Antibody Fv variants against an IrrE N-terminal-like domain-containing protein

The target is an IrrE N-terminal-like domain-containing protein: MDELITYLINWGFDHGFGVTFTDQLPTSLAGFSSQKDKAVWINTSWRNKPEYGFVVAHEMGHLIGGDEGINRYSSPSLSIKNEYAANVYGVKLIKNYASRQDIEINNRTAFCQTFGIPLVLADLI

The starting Fv, with its heavy chain (HC) and light chain (LC) each numbered sequentially, is: VH: QVQLVQSGAEVKKPGASVKVSCKAFGYNFLNSYAHWVRQAPGQGLEWVGWILLRFHLTNYAQKFQGRVTMTRDTSISTAYMELSRLRSDDTAVYYCARASDVGLNFNIWGQGTMVTVSS VL: DIQMTQSPSSVSASVGDRVTIACRASESISSRLNWYQQRPGKAPQLLIYAASTLQSGVPSRFSGSGSGTDFTLTINSLQPEDFATYYCQQGGGRNFTFGGGTKLEIK

In silico complex, binder last:
Amino acid sequence: MDELITYLINWGFDHGFGVTFTDQLPTSLAGFSSQKDKAVWINTSWRNKPEYGFVVAHEMGHLIGGDEGINRYSSPSLSIKNEYAANVYGVKLIKNYASRQDIEINNRTAFCQTFGIPLVLADLI
Amino acid sequence: QVQLVQSGAEVKKPGASVKVSCKAFGYNFLNSYAHWVRQAPGQGLEWVGWILLRFHLTNYAQKFQGRVTMTRDTSISTAYMELSRLRSDDTAVYYCARASDVGLNFNIWGQGTMVTVSS
Amino acid sequence: DIQMTQSPSSVSASVGDRVTIACRASESISSRLNWYQQRPGKAPQLLIYAASTLQSGVPSRFSGSGSGTDFTLTINSLQPEDFATYYCQQGGGRNFTFGGGTKLEIK
Repeated sequence: MDELITYLINWGFDHGFGVTFTDQLPTSLAGFSSQKDKAVWINTSWRNKPEYGFVVAHEMGHLIGGDEGINRYSSPSLSIKNEYAANVYGVKLIKNYASRQDIEINNRTAFCQTFGIPLVLADLI
Repeated sequence: QVQLVQSGAEVKKPGASVKVSCKAFGYNFLNSYAHWVRQAPGQGLEWVGWILLRFHLTNYAQKFQGRVTMTRDTSISTAYMELSRLRSDDTAVYYCARASDVGLNFNIWGQGTMVTVSS
Repeated sequence: DIQMTQSPSSVSASVGDRVTIACRASESISSRLNWYQQRPGKAPQLLIYAASTLQSGVPSRFSGSGSGTDFTLTINSLQPEDFATYYCQQGGGRNFTFGGGTKLEIK
């Protein structure tokens, strides 16, 4: 997990996006992105810490997609168009990481559990 | 008042290691990246690496991979950089710097630590 | 790695002059460029980030411009305290590479 988060931070730097952490958000909110600030904030008080890598990758999807304003995340959405697009992009980033590390996991559920991807998104693997 | 205070000058022989400290005052130490930058006498600035203090995540410049280790002690608000297998061309002033909130620029710098490597 | 090239390596100017320093990146860095000032014997200080945004407390006589690969720092109406070395830095990519520096000397 630490290597995935480091990869995503460096991927962000390569694209002009920052990743930072805050303790000033409600525990129900995992993080958010701001197109104005070109950055992602991750809530250090969020209870689902194994999914931090996916939250970063998901929020990068909002930034690349040009989604305006503040894009908050507390759980995956399959029905909201911009959220679904950010889910697709976030999974893509993590699959690219796995490929670059020569990590092969041929089971979609195992892949999601390994990289902290919500299981509802397993069909995107 | 926000500041970074570094440990004092060091004189080392080739092959030794050095560990430079950087103590933070006046801000939440865990909220940012710390960067290390060095400057050989009469030369320009050279980035060494970053540490994300909250999670002890690190990223080092390729030139220093395998010789540098960055750590921190959160209980005393201190970051460390250790450089091993020292050579004479490691003689430099070593700076720590706090990155901005999003990690894209270095807005607070320590005073620097001179490390001299001589036989 | 992204290479950063500064020119000139030094410049002599008088108080009140307008001075321009150039920085070129080896590949596009969009607007991810920072400028630092280093006075002799002191640590660097951030002047400008995101190519053109002045850091808090920096006098308005400093300005930055550029995007992509070509950037400039301009000092309007040079003051004695501006006597320093100036560095550009790409503020993205995983290397945070600095330019070679430009030493500004007063005639």

All structures and binding outcomes here are a model's in silico predictions, not measurements.

Step 1 makes the change LC Arg32Trp in CDR-L1, and its predicted affinity trails that of the starting sequence by a wide margin. The arginine hydrogen-bonds to the backbone of target Asp14 and rests against Gly16. With tryptophan, the model cannot place the Fv reliably, so there are no new contacts to interpret. The starting sequence remains the parent sequence.

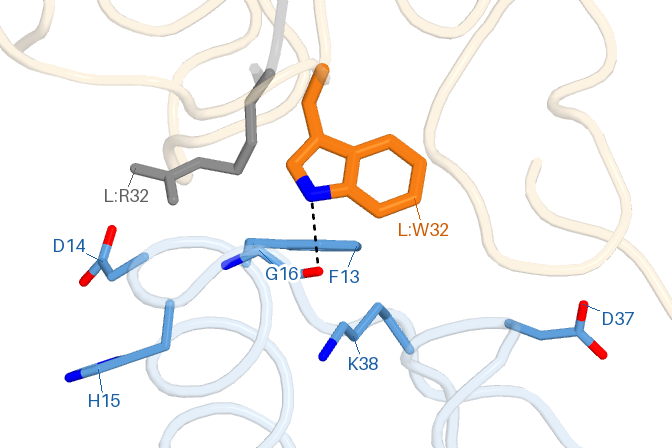
LC Arg32Trp, with the old side chain in gray, the new one in orange, and target residues including Asp14 and Gly16 in blue. Throughout, dashed lines are the polar contacts of just the one model drawn; the text follows the consensus of the predictions, so the two can differ.

In step 2, when HC Arg54Lys and HC Leu104Arg are introduced into the parent sequence, predicted binding improves greatly. HC 54, in CDR-H2, touches target Thr44 as either residue. In CDR-H3, HC Arg104 keeps the leucine's contact with target Phe13 and adds a hydrogen bond to the backbone of Phe17. Arginine plausibly suits this site because its aliphatic stem can lie against a ring while its tip reaches backbone carbonyls, although the paired changes cannot be credited separately. Both are carried forward.

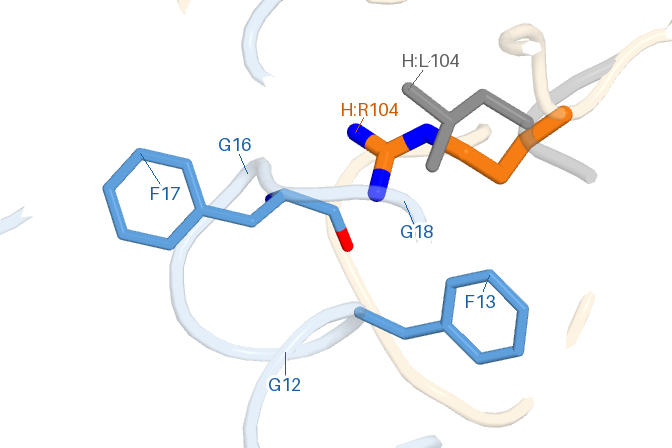
HC Leu104Arg beside target Phe13, Gly16, Phe17 and Gly18.

Step 3, the variant with LC Arg32Asn and LC Arg94Lys, is predicted to be affinity-lowering. In this parent sequence LC Arg32 hydrogen-bonds to the backbone of target Gly16, which the shorter asparagine only grazes. In CDR-L3, LC Lys94 still lies against target Asn10 and Asp14 and keeps a backbone hydrogen bond, but it loses the salt bridge to Asp14 despite its positive charge. Either loss could matter, and neither change is kept.

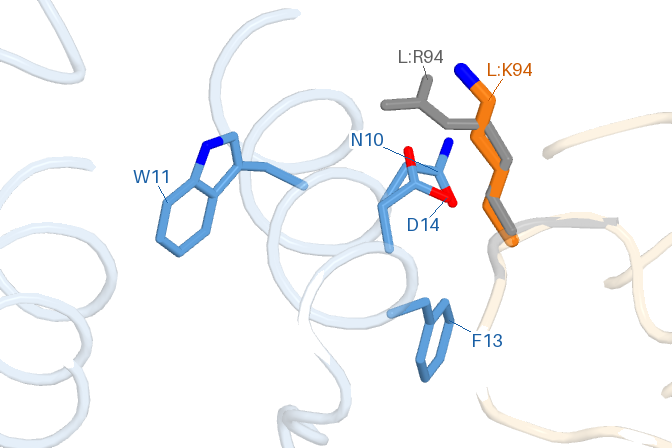
LC Arg94Lys with target Asn10, Trp11, Phe13 and Asp14.

In the presence of HC Lys54Arg and LC Arg32Trp, in step 4, modelled binding appears diminished. HC 54 stays against target Thr44, while the tryptophan retains the hydrogen bond to the target Gly16 backbone and also reaches Lys38. These contacts do not explain the decline. The parent sequence stands.

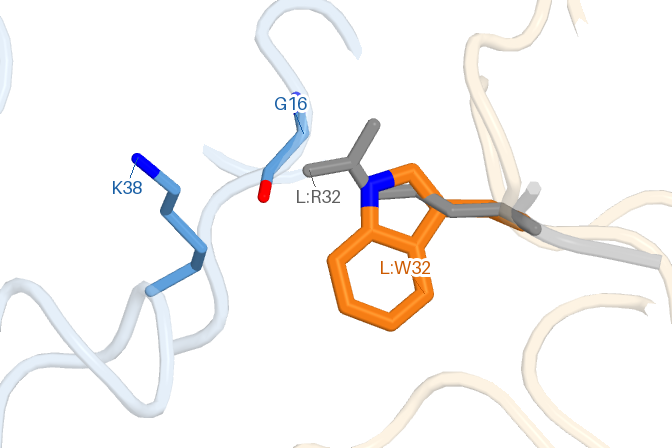
LC Arg32Trp near target Gly16 and Lys38.

The step 5 variant, HC Arg104Leu with LC Arg32Trp, is expected to bind much less strongly. The tryptophan makes the same contacts as in step 4. The leucine still meets target Phe13, but its hydrocarbon side chain cannot hydrogen-bond to the Phe17 backbone. This fits a role for the arginine's polar tip at HC 104, though the tryptophan may share the cost. Both changes are dropped.

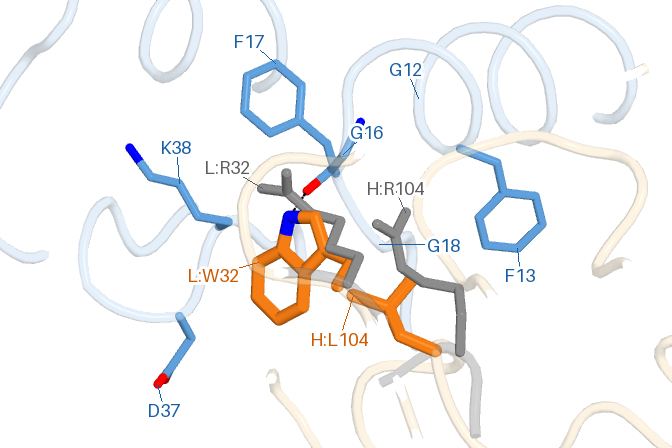
HC Arg104Leu and LC Arg32Trp with target Phe13, Gly16, Phe17 and Lys38.

Step 6 is LC Arg94Ser, flagged by the model as probably far looser than the parent sequence. Serine keeps the contact with target Asn10 and the backbone hydrogen bond to Asp14, but it neither lies against Asp14 nor forms a salt bridge with it. Because the change is made alone, it points to the value of a long, charged side chain beside this acidic helix residue, in line with step 3. LC Arg94 stays.

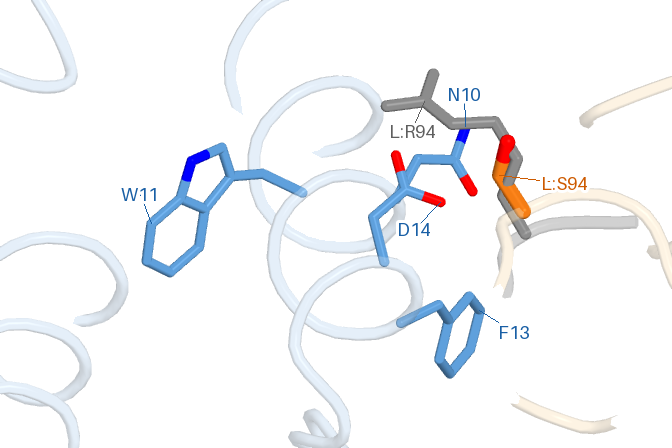
LC Arg94Ser beside target Asn10, Phe13 and Asp14.

In step 7, the computed affinity conferred by HC Asn59Ser exceeds that of the parent sequence. This CDR-H2 position hydrogen-bonds to target Asn10 before and after. The gains lie elsewhere: HC Arg104 bonds to the backbone of target Gly16, and LC Gly93 makes a backbone-to-backbone hydrogen bond with target Phe13. The shorter side chain may let the Fv settle more favorably while preserving its own polar contact. HC Ser59 joins the parent sequence.

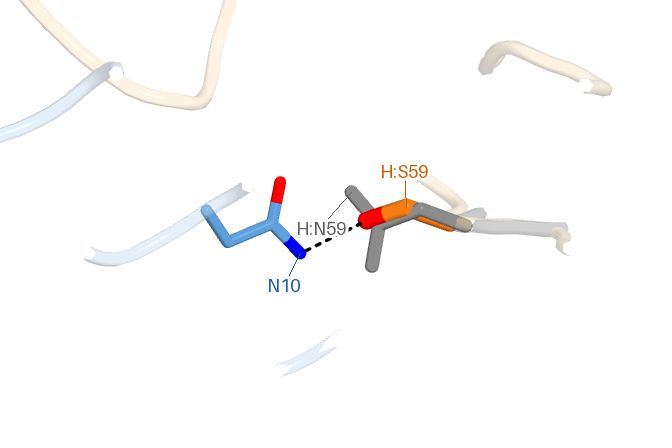
HC Asn59Ser next to target Asn10.

When step 8 introduces HC Asn31Asp and HC Phe55Leu, predicted binding improves. In CDR-H1, HC 31 gives up its contact with target Phe21 and only brushes Thr20. In CDR-H2, the leucine keeps target Phe21 but loses the phenylalanine's contacts with Thr44 and Tyr52. Other residues pick up packing: HC Trp50 with target Asn10, HC Lys54 with target Phe21, and HC Val102 with target Gly18, while HC Asp101 loses a backbone hydrogen bond to target Thr20. The benefit may come from this repacking, with neither change isolated as its cause. Both are carried forward.

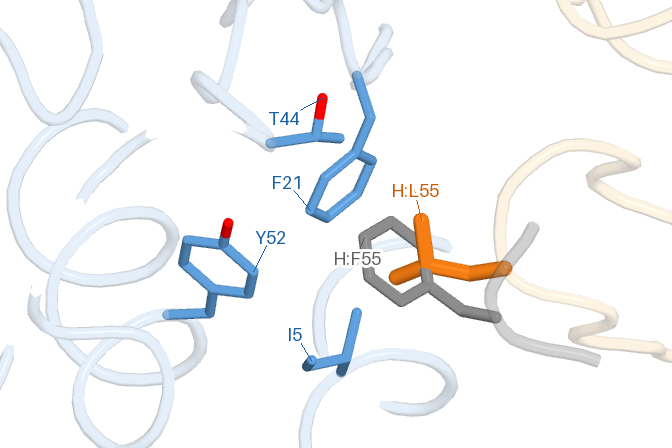
HC Phe55Leu among target Ile5, Phe21, Thr44 and Tyr52.

Step 9 pairs HC Trp50Val with LC Gly91Met and is predicted to be strongly affinity-lowering. The CDR-H2 tryptophan covers target Thr6, Ile9, Asn10 and Phe13 along a helix and hydrogen-bonds to Asn10, whereas LC Gly91, in CDR-L3, has no consistent target contact. The variant yields no trustworthy bound structure. Valine is probably too small to replace the indole, and methionine might also crowd its loop. Neither is kept.

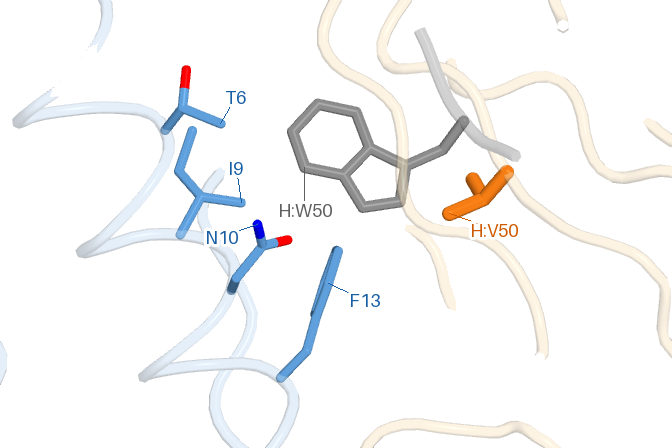
HC Trp50Val with target Thr6, Ile9, Asn10 and Phe13.

With HC Val102Pro and LC Phe96Tyr present in step 10, modelled binding appears sharply diminished. The CDR-H3 valine nestles against target strand residues Gly18, Val19, Thr20, Ala39 and Trp41, while proline makes no lasting contact. HC Arg104 also loses its hydrogen bonds to the backbone of target Gly16, Asp37 and Lys38. LC 96, in CDR-L3, touches target Phe13 with either ring. Proline's constrained backbone may reshape CDR-H3, though the tyrosine is not tested alone. The parent sequence is unchanged.

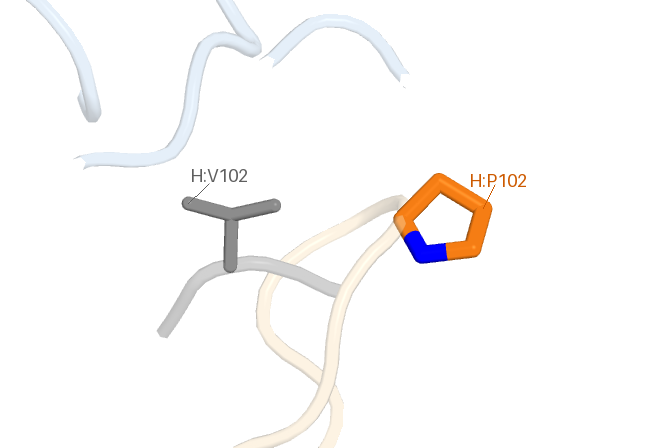
HC Val102Pro, with the old binder laid onto the new pose and no target residue close enough to be drawn.

The step 11 variant, HC Gly103Pro with LC Arg32Tyr, is expected to bind less strongly. The CDR-H3 glycine only skims target Phe13, whereas proline sits against Phe13 and Gly18. The tyrosine preserves the arginine's packing and hydrogen bond at target Gly16. However, HC Val102 loses target Gly18 and Val19, and HC Lys54 loses target Phe21, so the local gain may be outweighed by poorer packing elsewhere. Both changes are set aside.

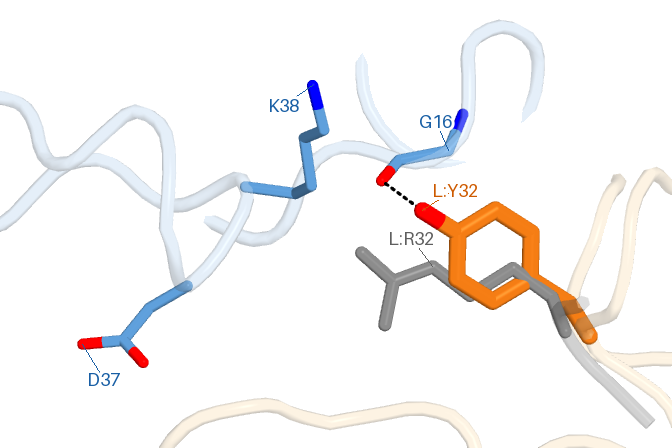
LC Arg32Tyr near target Gly16, Asp37 and Lys38.

Step 12 combines HC Leu57Asp with HC Arg104Lys, and the model flags it as probably much looser than the parent sequence. No reliable complex emerges, so only the old contacts offer clues. HC Leu57, in CDR-H2, lies against target Asp2 and Ile5, where aspartate would remove hydrophobic surface and bring like charges together. Lysine at HC 104 may be unable to reproduce the spread of hydrogen bonds that arginine makes to the target backbone. Neither change is retained.

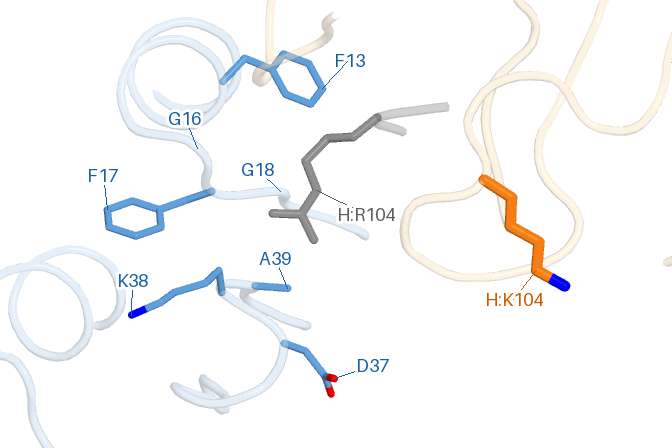
HC Arg104Lys, with the variant laid onto the earlier design's pose, near target Phe13, Gly16, Asp37 and Lys38.

In step 13, the predicted affinity with HC Trp50Asp falls far short of that of the parent sequence. The tryptophan's contacts along the helix disappear, and the Fv adopts a different pose in which the aspartate merely grazes target Lys92. Together with step 9, this suggests that the large aromatic side chain anchors the binding orientation. HC Trp50 stays.

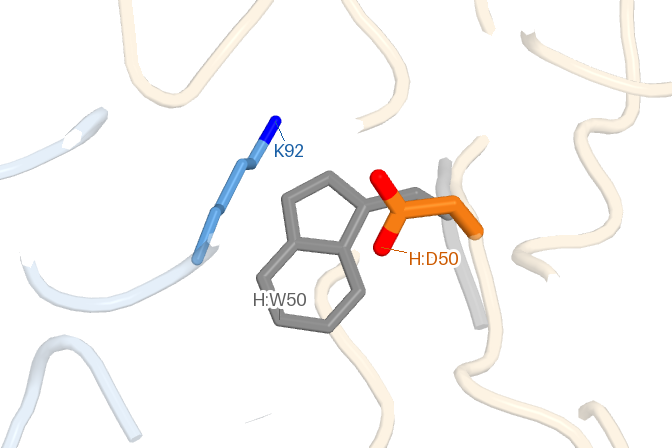
HC Trp50Asp near target Lys92, with the old binder laid onto the new pose.

When HC Arg104Ser is introduced in step 14, computed binding declines. The arginine lies against target Phe13 and Gly18 and bonds to the backbone of Gly16, Asp37 and Lys38, while serine holds no stable contact. HC Val102 also comes away from target Gly18, Val19 and Thr20, although HC Asp101 regains its bond to target Thr20. Arginine's reach seems to help hold CDR-H3 against the target, and the change is dropped.

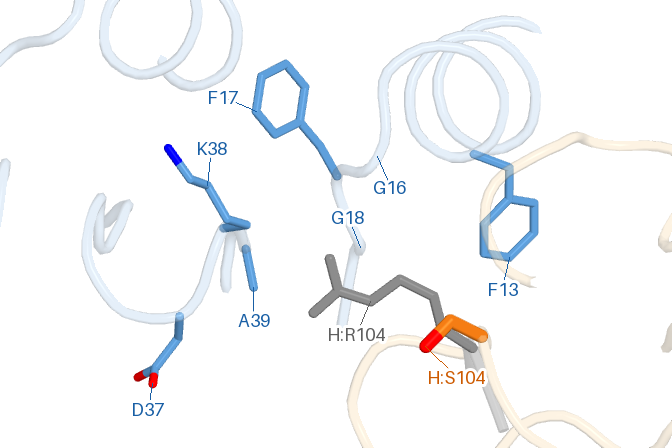
HC Arg104Ser with target Phe13, Gly16, Gly18, Asp37 and Lys38.

Step 15, the variant with HC Tyr33Phe and HC Gly103Arg, is modelled as affinity-lowering. In CDR-H1, phenylalanine still meets target Ile9 and Phe13 but lacks the hydroxyl that bonds to the Val19 backbone. HC 103 goes from skimming target Phe13 to having no consistent partner, and HC Val102 loses target Gly18, Val19 and Thr20. The missing hydroxyl could be responsible, as could the loss of glycine's flexibility. Neither change is kept.

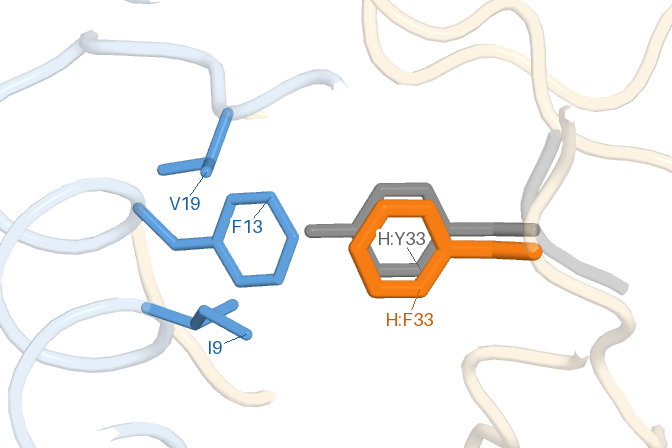
HC Tyr33Phe beside target Ile9, Phe13 and Val19.

The best design overall comes from step 8 and carries HC Asn31Asp, Arg54Lys, Phe55Leu, Asn59Ser and Leu104Arg, with the LC unchanged. Its interface is confidently modelled, and it is predicted to bind far more strongly than the starting Fv.

Its sequence is: VH: QVQLVQSGAEVKKPGASVKVSCKAFGYNFLDSYAHWVRQAPGQGLEWVGWILLKLHLTSYAQKFQGRVTMTRDTSISTAYMELSRLRSDDTAVYYCARASDVGRNFNIWGQGTMVTVSS VL: DIQMTQSPSSVSASVGDRVTIACRASESISSRLNWYQQRPGKAPQLLIYAASTLQSGVPSRFSGSGSGTDFTLTINSLQPEDFATYYCQQGGGRNFTFGGGTKLEIK

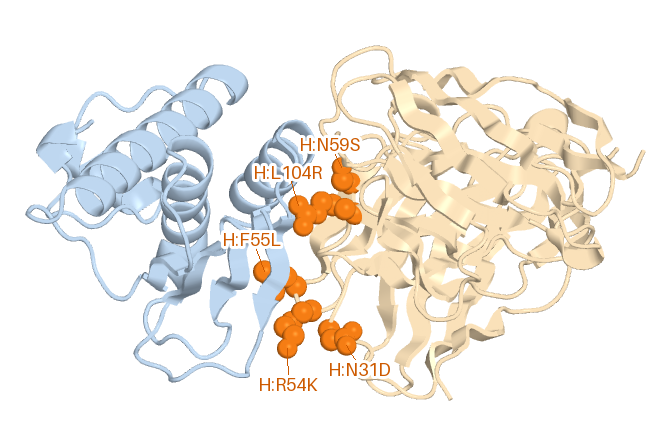
The whole final complex, with the target in pale blue, the binder in pale orange and the side chains that differ from the start as orange spheres.

Against this target, the predictions favor aromatic side chains over the helical face around target Ile9 and Phe13: tryptophan at HC 50, phenylalanine at LC 96, and tyrosine at HC 33, whose hydroxyl also reaches the target Val19 backbone. The polar residues of that helix suit a small hydrogen-bonding serine at HC 59 for target Asn10 and an arginine at LC 94 for target Asp14. Arginine is also favored where the target offers backbone carbonyls, at HC 104 for target Gly16, Asp37 and Lys38, and at LC 32 for target Gly16. Aliphatic residues supply further packing, with HC Val102 on the target's strands, HC Leu52 and Leu55 on target Phe21, and HC Leu57 on target Ile5, while HC Lys54 forms a salt bridge with target Asp23.

The predictions most directly disfavor aspartate at HC 50, serine at HC 104 or LC 94, and tryptophan at LC 32. Paired changes also caution against valine at HC 50, proline at HC 102, replacing HC Gly103, placing an acid at HC 57 near target Asp2, and assuming that lysine can stand in for arginine at HC 104 or LC 94.